# Designing a nanobody against a BrnT family toxin

The target, a BrnT family toxin from an Omnitrophica bacterium: MRIKGFDWNRWNIEHIDRHSVTPQEVEEACYNQPISRKTKNGLYIVYGQTDAGRYLFIVVRYNPQGIVYVITARIMTKKEQIYYHKRR

The starting binder, a 113-residue nanobody: QVQLVESGGGLVQPGRSLRLSCAASGYDVEGGYLAWYRQAPGKQRELVASIFPDDITDYADSVKGRFTISRDNGKNTVYLQMNSLKPEDTAVYYCNVNGPQYWGQGTQVTVSS

Co-folded model of the target and the binder:
């Protein structure tokens, strides 16, 4: 998956804020050695770290133009961190 | 073409229960991202509950412990079980997939004595 940009609006910014995650942190994690996997319905899961080292689990809708819509973002579980380290 | 049809709303007394349904077509509920939103008169539409592709669920603080989101992949349908209803739960409830990409027309829930 190649990300060319992010589709931010009030809804998804407020949603990730509920998990104490900012748009900047999501963008950092998406560009800092990310691992992604495709799931159905045009969704992708992205695992990455912020510049400050926070481990983020991110769900995005990807379109053919390379613009992602961030559906949600949260801290990785311990199992997800192990997965991420094994794969990066 | 994605279509979402909500049902199960109605007028109920405080403390009662309702189950809302969202039947999807053109969208695979199994492994999808689906959510329930609600909008009370004069208020902005707010997220109530969501179910993630890996079946993790999330809830607004105002409904935790009372509402449960679930899905039946065989019927391609998502549910919202609403227990211990309060007047402040009065709203039109909307089903949504992939964030604000596809919406149903909504179903009215009114909680009043």
């Amino acid at each position: 998956m190649r990300i060319k940009g992010f589709d931010w609006n009030r809804w998804n910014i407020e949603h990730i804020d509920r998990h104490s995650v900012t748009p900047q942190e999501v963008e950092e994690a998406c560009y800092n050695q990310p691992i992604s996997r495709k799931t159905k319905n045009g969704l992708y899961i992205v695992y990455g770290q912020t510049d400050a080292g926070r481990y983020l689990f991110i769900v995005v809708r990807y379109n053919p133009q390379g613009i992602v819509y961030v559906i949600t973002a949260r801290i990785m579980t311990k199992k997800e961190q192990i997965y991420y380290h094994k794969r990066r | 073409q994605v279509q979402l049809v909500e049902s199960g709303g109605g007028l109920v007394q405080p403390g009662r229960s309702l189950r809302l349904s969202c039947a999807a077509s053109g969208y695979d509920v199994e492994g999808g991202y689906l959510a329930w939103y609600r909008q009370a008169p004069g208020k902005q539409r707010e997220l109530v509950a969501s179910i993630f592709p890996d079946d993790i669920t999330d809830y607004a603080d105002s409904v935790k412990g009372r509402f449960t989101i679930s899905r039946d992949n065989g019927k391609n349908t998502v549910y919202l079980q609403m227990n211990s209803l309060k007047p402040e739960d009065t709203a039109v409830y909307y089903c949504n997939v992939n964030g604000p990409q596809y919406w149903g027309q909504g179903t009215q829930v009114t909680v009043s004595s």

The site combines target helices (Trp11, His15, Arg18, His19, Glu80), strands (including Thr39, Lys40, Ile45, Phe57, Val59, Ile71, Thr72 and Arg74) and loops (Asn41, Thr77). Initially, the binder's CDR1 loop lies against target Lys40, Asn41 and Ile71, CDR2 reaches Arg18, His19 and Thr72, and CDR3 meets Trp11, Asn41, Leu43 and Arg61. Numbering is sequential along each chain rather than by antibody convention.

All structures and binding outcomes here are computed, not measured.

## Gly31 to Leu and Asn98 to Asp

Is this design predicted to bind worse than the starting nanobody? Yes, far worse.

Binder Gly31, in CDR1, only grazes target Thr39, Lys40 and Asn41. Asn98, in CDR3, touches target Leu43 and hydrogen-bonds with Asn41 and Arg61. The variant has no reliable pose. Leucine may crowd the loop, or aspartate may miss the amide's hydrogen-bond donor.

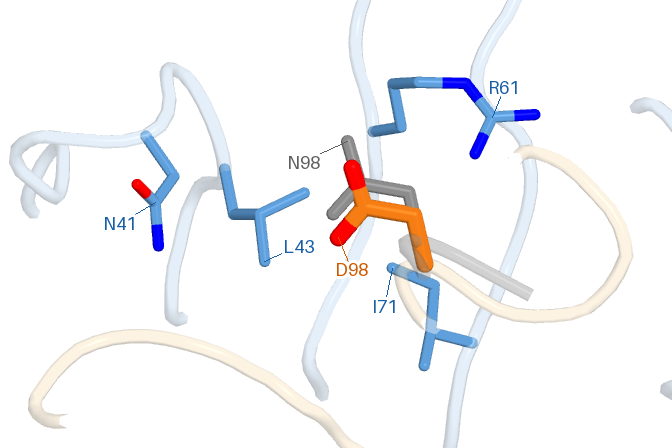
Binder Asn98 to Asp, with the old side chain gray, the new one orange, and target Asn41, Leu43, Arg61 and Ile71 blue. Dashes in these pictures mark polar contacts in a single prediction; the text goes by what most predictions agree on, which may be fewer bonds.

## Tyr27 to Asp

After this replacement, is the binder expected to bind more or less avidly? Much less avidly, it seems.

Binder Tyr27, in CDR1, rests against target Asn41, and with aspartate no dependable placement emerges. A short, charged side chain probably cannot supply the ring's contact.

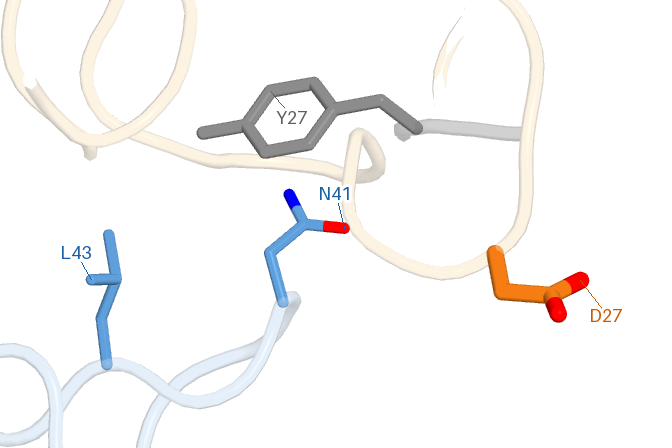
Binder Tyr27 to Asp, overlaid on the earlier pose near target Asn41 and Leu43.

## Asp54 to Glu

Does this replacement help, hurt or leave predicted binding alone? It hurts.

Binder Asp54, in CDR2, sits near the like charge of target Glu80. The variant's pose is uncertain, but lengthening the side chain keeps its charge and presumably any repulsion.

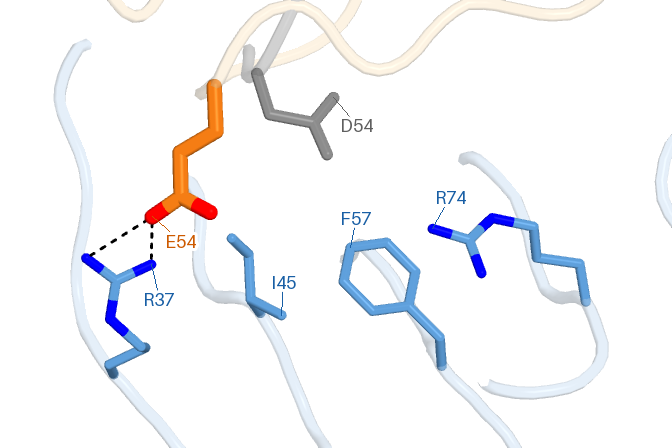
Binder Asp54 to Glu beside target Arg37, Ile45, Phe57 and Arg74.

## Leu34 to Met and Gln101 to Glu

Is there any predicted binding penalty from this pair? None; it brings a bonus.

Binder position 34, in CDR1, has no lasting target contact with either residue. In CDR3, Glu101 gives up the glutamine's contact with target Arg61, and Asn98 loses its earlier partners. Meanwhile, binder Gly31 gains a backbone hydrogen bond to target Thr39, and binder Tyr33 and Tyr37 engage target His15. The benefit may come from this resettling, though neither replacement can be credited alone. Both carry forward into the best design so far.

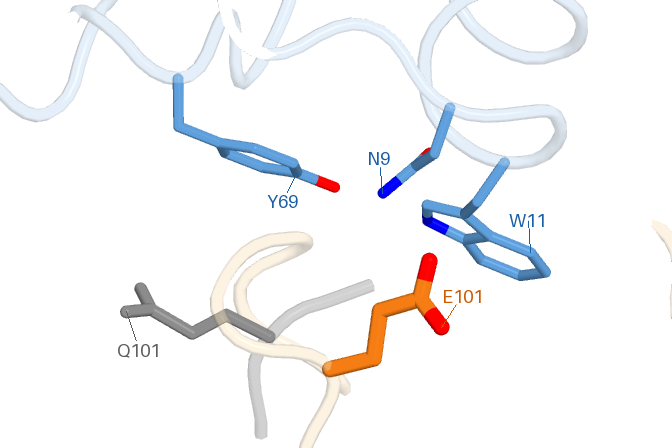
Binder Gln101 to Glu near target Asn9, Trp11 and Tyr69, with the old binder overlaid on the new pose.

## Tyr27 to Arg and Glu101 to Gly

Does this variant bind worse in the prediction than the best design so far? Yes, by a wide margin.

Binder Tyr27 lies against target Asn41, while Glu101 has no stable partner, and the variant cannot be placed with confidence. Arginine may be unwelcome near target Lys40, or glycine may loosen CDR3.

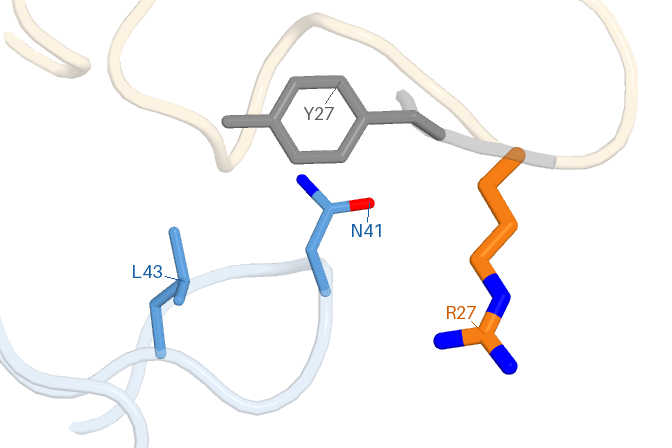
Binder Tyr27 to Arg, overlaid on the earlier pose near target Asn41 and Leu43.

## Asp28 to Glu and Tyr33 to Asn

With these CDR1 replacements, is modelled binding more or less avid? Far less avid, apparently.

Binder Asp28 touches target Lys40 and hydrogen-bonds to Asn41 through its backbone. Tyr33 hydrogen-bonds to target His15 and lies against it, Ile71 and Thr72. No trustworthy pose remains. Glutamate preserves the charge, whereas asparagine is probably too small to span the tyrosine's partners, making it the likelier cause.

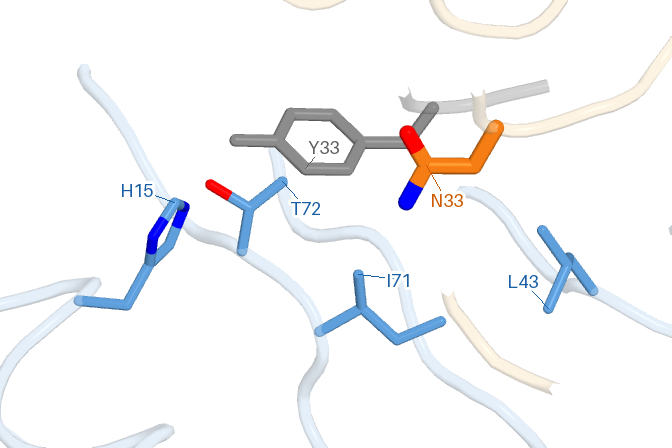
Binder Tyr33 to Asn among target His15, Leu43, Ile71 and Thr72.

## Asp54 to Asn

How does this replacement rate for predicted binding: helpful, harmful or neutral? Very helpful.

In the best design so far, binder Asp54 forms a salt bridge with target Arg37. Asn54 instead settles against target Phe57 and hydrogen-bonds to Glu80, while binder Tyr33 eases away from target His15. An amide can donate a hydrogen bond to a carboxylate that would repel aspartate, which plausibly outweighs the lost salt bridge. Asn54 is kept.

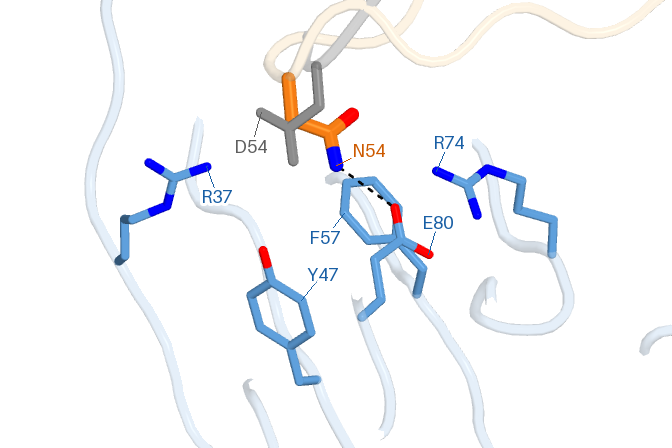
Binder Asp54 to Asn among target Arg37, Tyr47, Phe57, Arg74 and Glu80.

## Asp28 to Glu and Ile56 to Val

Do these replacements carry a predicted cost in binding? No, they bring a gain.

Binder Glu28 retains the contacts with target Lys40 and Asn41, and Val56, in CDR2, meets target Arg74 and Thr77 as isoleucine does. Binder Asn98 newly touches target Ile71, but the contacts otherwise leave the gain unexplained. Both replacements carry forward. Glu28 is evidently tolerable here, adding to the suspicion against Asn33.

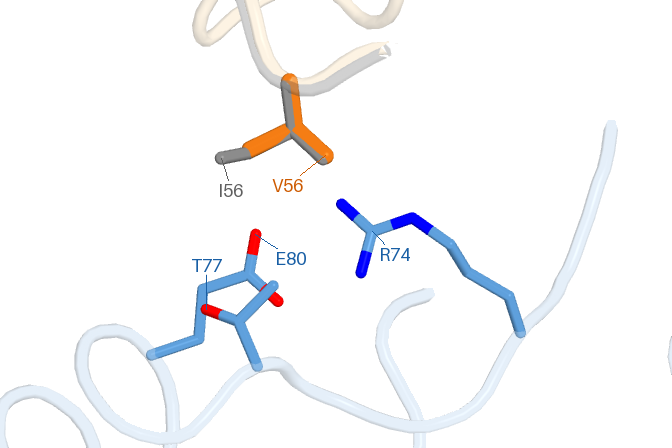
Binder Ile56 to Val beside target Arg74, Thr77 and Glu80.

## Glu30 to Lys and Asn54 to Asp

Is this design a worse predicted binder than the best so far? Yes, much worse.

Binder Glu30, in CDR1, forms a salt bridge with target Lys40, which Lys30 scarcely reaches. Asp54 stays against target Phe57 and gains a salt bridge with Arg74, but trades its hydrogen bond to Glu80 for a like-charge encounter. Repulsion at either position could contribute.

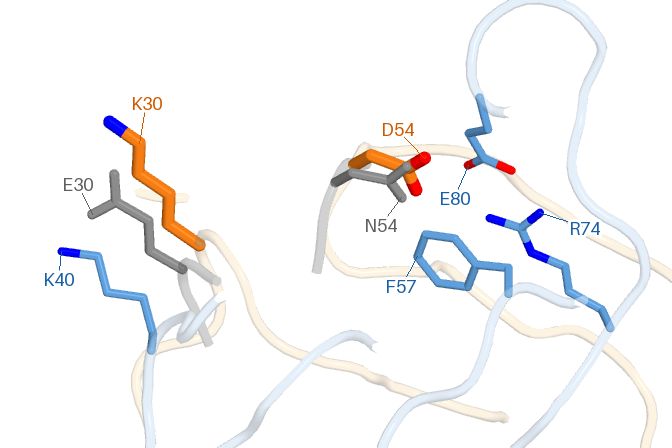
Binder Asn54 to Asp and Glu30 to Lys, with target Lys40, Phe57, Arg74 and Glu80.

## Pro53 to Arg and Asn54 to Phe

After these CDR2 replacements, should we expect more or less avid binding? Much less, it appears.

Binder Pro53 nestles against target Ile45 and Val59, and Asn54 meets Phe57 and Glu80. The variant finds no convincing pose. Arginine would put a charge on a hydrophobic patch, and phenylalanine cannot hydrogen-bond to target Glu80, so either may be responsible.

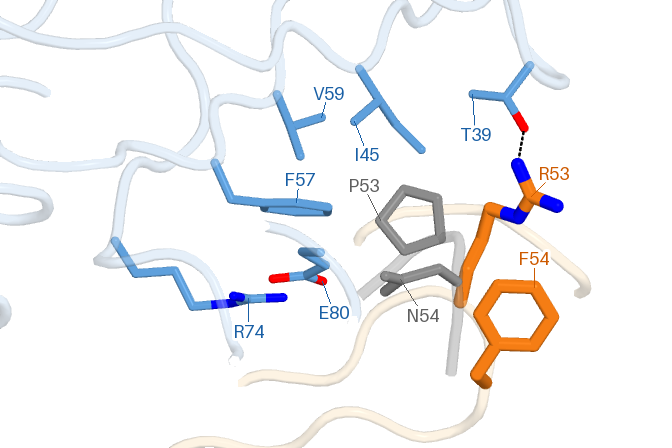
Binder Pro53 to Arg and Asn54 to Phe, with target Ile45, Phe57, Val59 and Glu80.

## Tyr27 to Gln

In the prediction, does this replacement help, hurt or prove neutral? It is about neutral.

Binder Gln27 rests against target Asn41 as tyrosine does. Binder Asn98 leaves target Ile71 for Leu43 and Arg61, and binder Tyr37 loses target Trp11. A fairly long, uncharged side chain seems sufficient at position 27, even without a ring. The best design so far retains tyrosine.

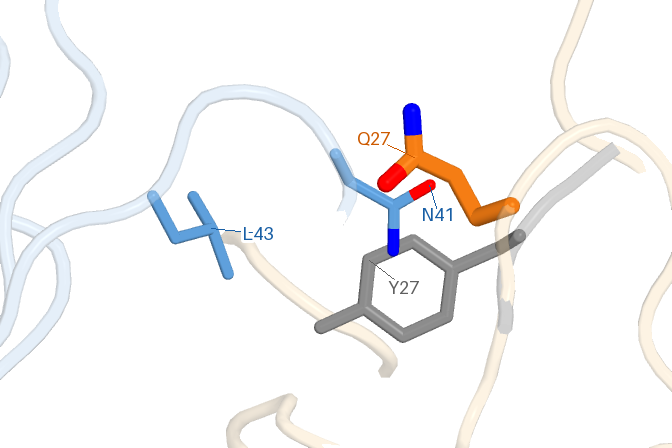
Binder Tyr27 to Gln beside target Asn41 and Leu43.

## Tyr27 to Thr and Pro53 to Met

Is any binding penalty computed for this pair? Yes, a large one.

The binder shifts position. Its Thr27 leaves target Asn41 and only brushes Trp11, while Met53 meets target Asp7 instead of Ile45 and Val59. Binder Glu28 also loses target Lys40. Threonine may be too short, or flexible methionine may fail to hold the loop as proline does.

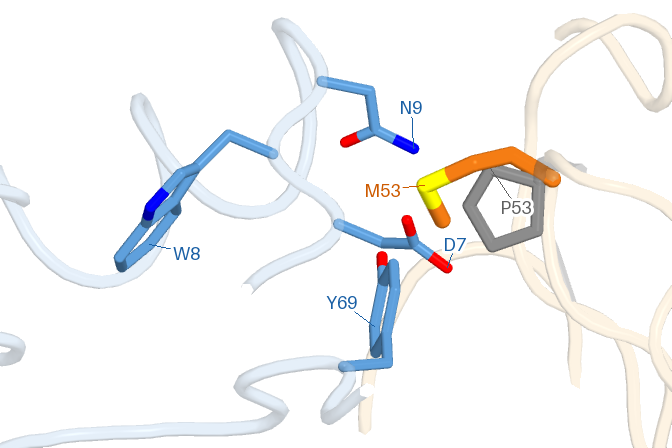
Binder Pro53 to Met near target Asp7, Trp8, Asn9 and Tyr69, with the old binder overlaid on the new pose.

## Glu28 to Asp and Pro53 to Gly

Is this variant expected to bind worse than the best design so far? Yes, far worse.

Binder Glu28 contacts target Lys40 and Asn41, and Pro53 covers Ile45 and Val59. The variant's placement is unresolved. Aspartate makes the same contacts at position 28 in earlier designs, so suspicion falls on glycine, which removes both hydrophobic surface and backbone rigidity.

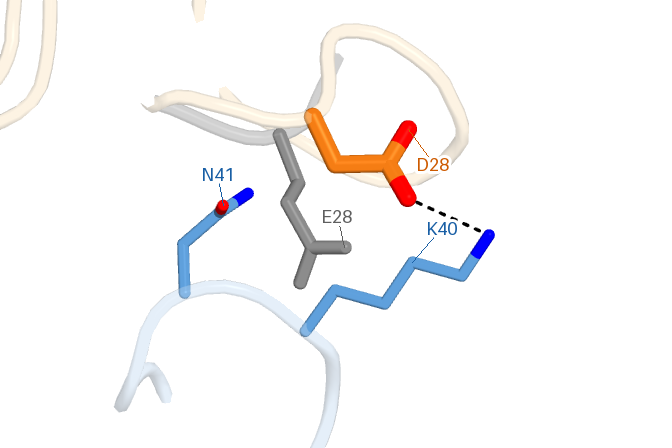
Binder Glu28 to Asp beside target Lys40 and Asn41.

## Gly32 to Pro and Val97 to Ile

Do these replacements make predicted binding more or less avid? Far less avid, it seems.

Binder Gly32, in CDR1, skims target Asn41 and Leu43, and Val97, in CDR3, skims Ile71. Neither new residue holds a contact. The pose moves, breaking the backbone hydrogen bonds from binder Glu28 and Gly31 to target Asn41 and Thr39. Proline may distort CDR1, although isoleucine's extra bulk could also matter.

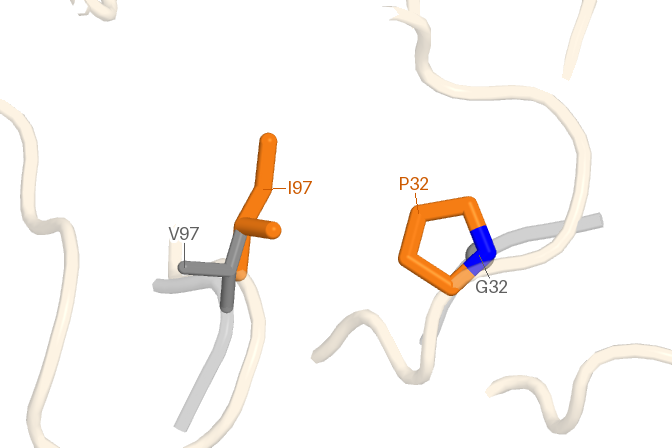
Binder Gly32 to Pro and Val97 to Ile, with the old binder overlaid on the new pose and no target residue close enough to draw.

## Pro53 to Trp and Val56 to His

Is this pair helpful, harmful or neutral for modelled binding? Very harmful.

Binder Pro53 fits against target Ile45 and Val59, and Val56 against Arg74 and Thr77. With larger rings at both positions, no credible pose appears. Crowding of CDR2 is a reasonable guess.

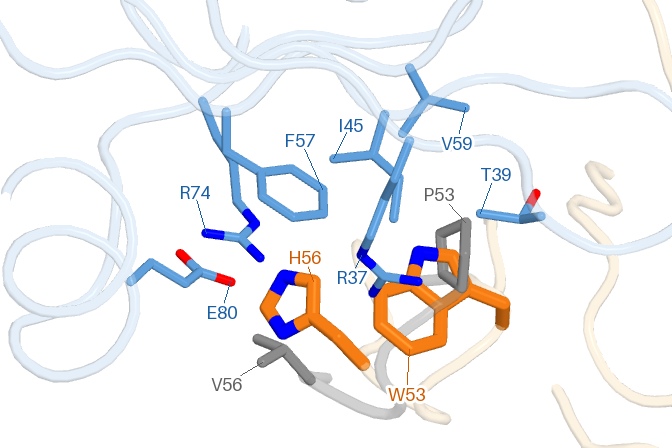
Binder Pro53 to Trp and Val56 to His, with target Ile45, Phe57, Val59, Arg74 and Glu80.

## Glu28 to Asp and Asn54 to Asp

Does predicted binding pay a price for these replacements? Yes, a steep one.

Binder Asp28 keeps the contacts with target Lys40 and Asn41 and adds a salt bridge to Lys40. Asp54 loses target Phe57 and faces Glu80 with a like charge instead of a hydrogen bond. Given the earlier gain from Asp54 to Asn alone, position 54 is the probable cause.

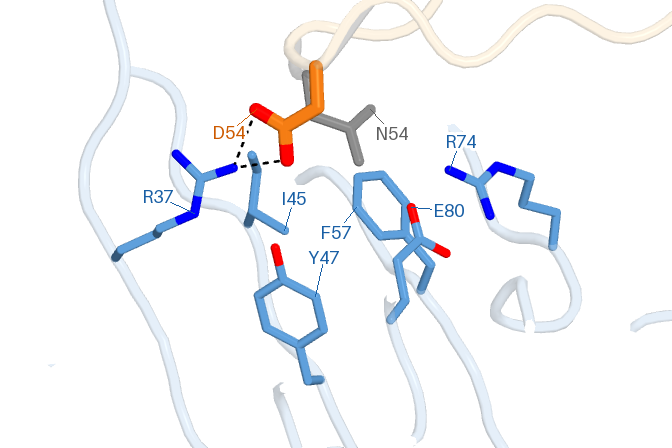
Binder Asn54 to Asp among target Arg37, Phe57, Arg74 and Glu80.

## Tyr27 to Gly and Phe52 to Trp

Is this design computed to bind worse than the best so far? Yes, much worse.

Binder Gly27 loses target Asn41. In CDR2, Trp52 keeps phenylalanine's contacts with target Phe57, Thr72 and Arg74 and adds Val59 and Ala73. Yet binder Glu28, Tyr37 and Leu47 lose their close fit with target Lys40, Trp11 and Arg18, respectively. The larger ring may displace the binder, or the missing tyrosine may outweigh its added contact.

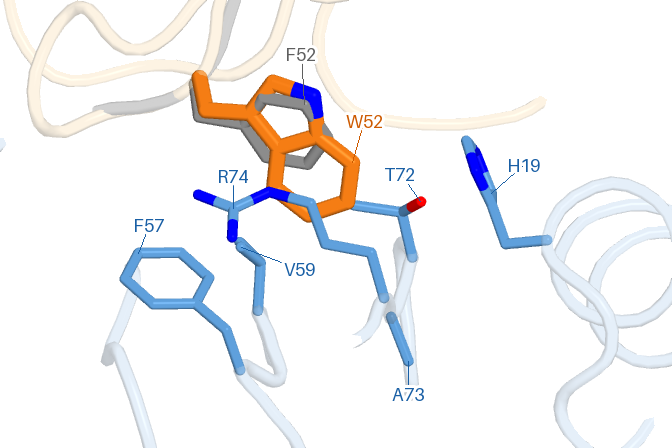
Binder Phe52 to Trp among target Phe57, Val59, Thr72, Ala73 and Arg74.

## Tyr33 to Leu and Asn98 to Met

With this pair, is binding predicted to be more or less avid? Apparently much less.

Binder Leu33 cannot make tyrosine's hydrogen bond to target His15, and only grazes Val59, Ile71 and Thr72. Met98 touches target His15 instead of Ile71. Binder Tyr37 and Pro100 lose target Trp11, and Gly31 loses its bond to Thr39. As with Asn33, this suggests that tyrosine's ring and hydroxyl matter, though neither design isolates them.

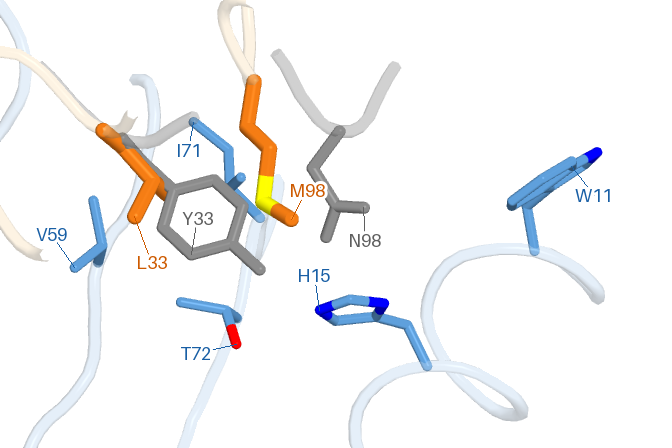
Binder Tyr33 to Leu and Asn98 to Met, with target Trp11, His15, Val59, Ile71 and Thr72.

## What this target wants from a binder

The best design overall carries Asp28 to Glu, Leu34 to Met, Asp54 to Asn, Ile56 to Val and Gln101 to Glu. It has a confidently modelled interface and is predicted to bind far better than the start.

Its sequence: QVQLVESGGGLVQPGRSLRLSCAASGYEVEGGYMAWYRQAPGKQRELVASIFPNDVTDYADSVKGRFTISRDNGKNTVYLQMNSLKPEDTAVYYCNVNGPEYWGQGTQVTVSS

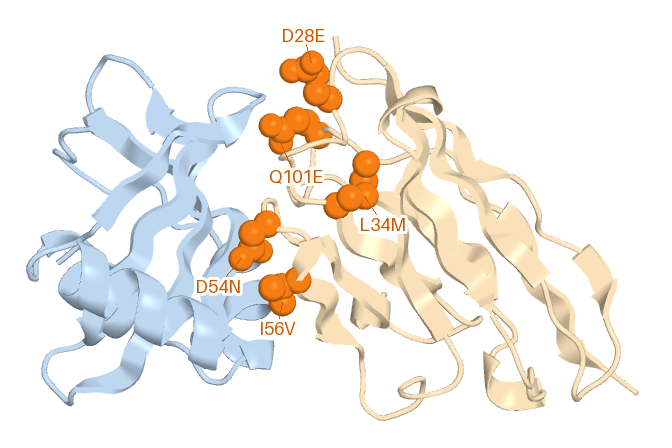
The final complex, with the target pale blue, the binder pale orange and side chains that differ from the start as orange spheres.

Most clearly, the predictions favor asparagine at binder position 54, where a neutral amide meets target Phe57 and hydrogen-bonds to Glu80. At binder position 27, they favor tyrosine or glutamine against target Asn41.

Other preferences are inferred from contacts and paired replacements. In CDR1, they are acidic residues at 28 and 30 beside target Lys40, glycines at 31 and 32, and Tyr33 bridging target His15, Ile71 and Thr72. In CDR2, they are Phe52 against target Phe57, compact Pro53 on Ile45 and Val59, and a small hydrophobic residue at 56 by Arg74 and Thr77. Binder Tyr37, Pro100 and Trp103 gather around target Trp11, although none is varied.

The predictions disfavor acids at binder position 54, short or charged residues at 27, a positive charge facing target Lys40, and replacing binder Tyr33 or Pro53. An added salt bridge or larger ring appears to offer little when the surrounding fit is lost.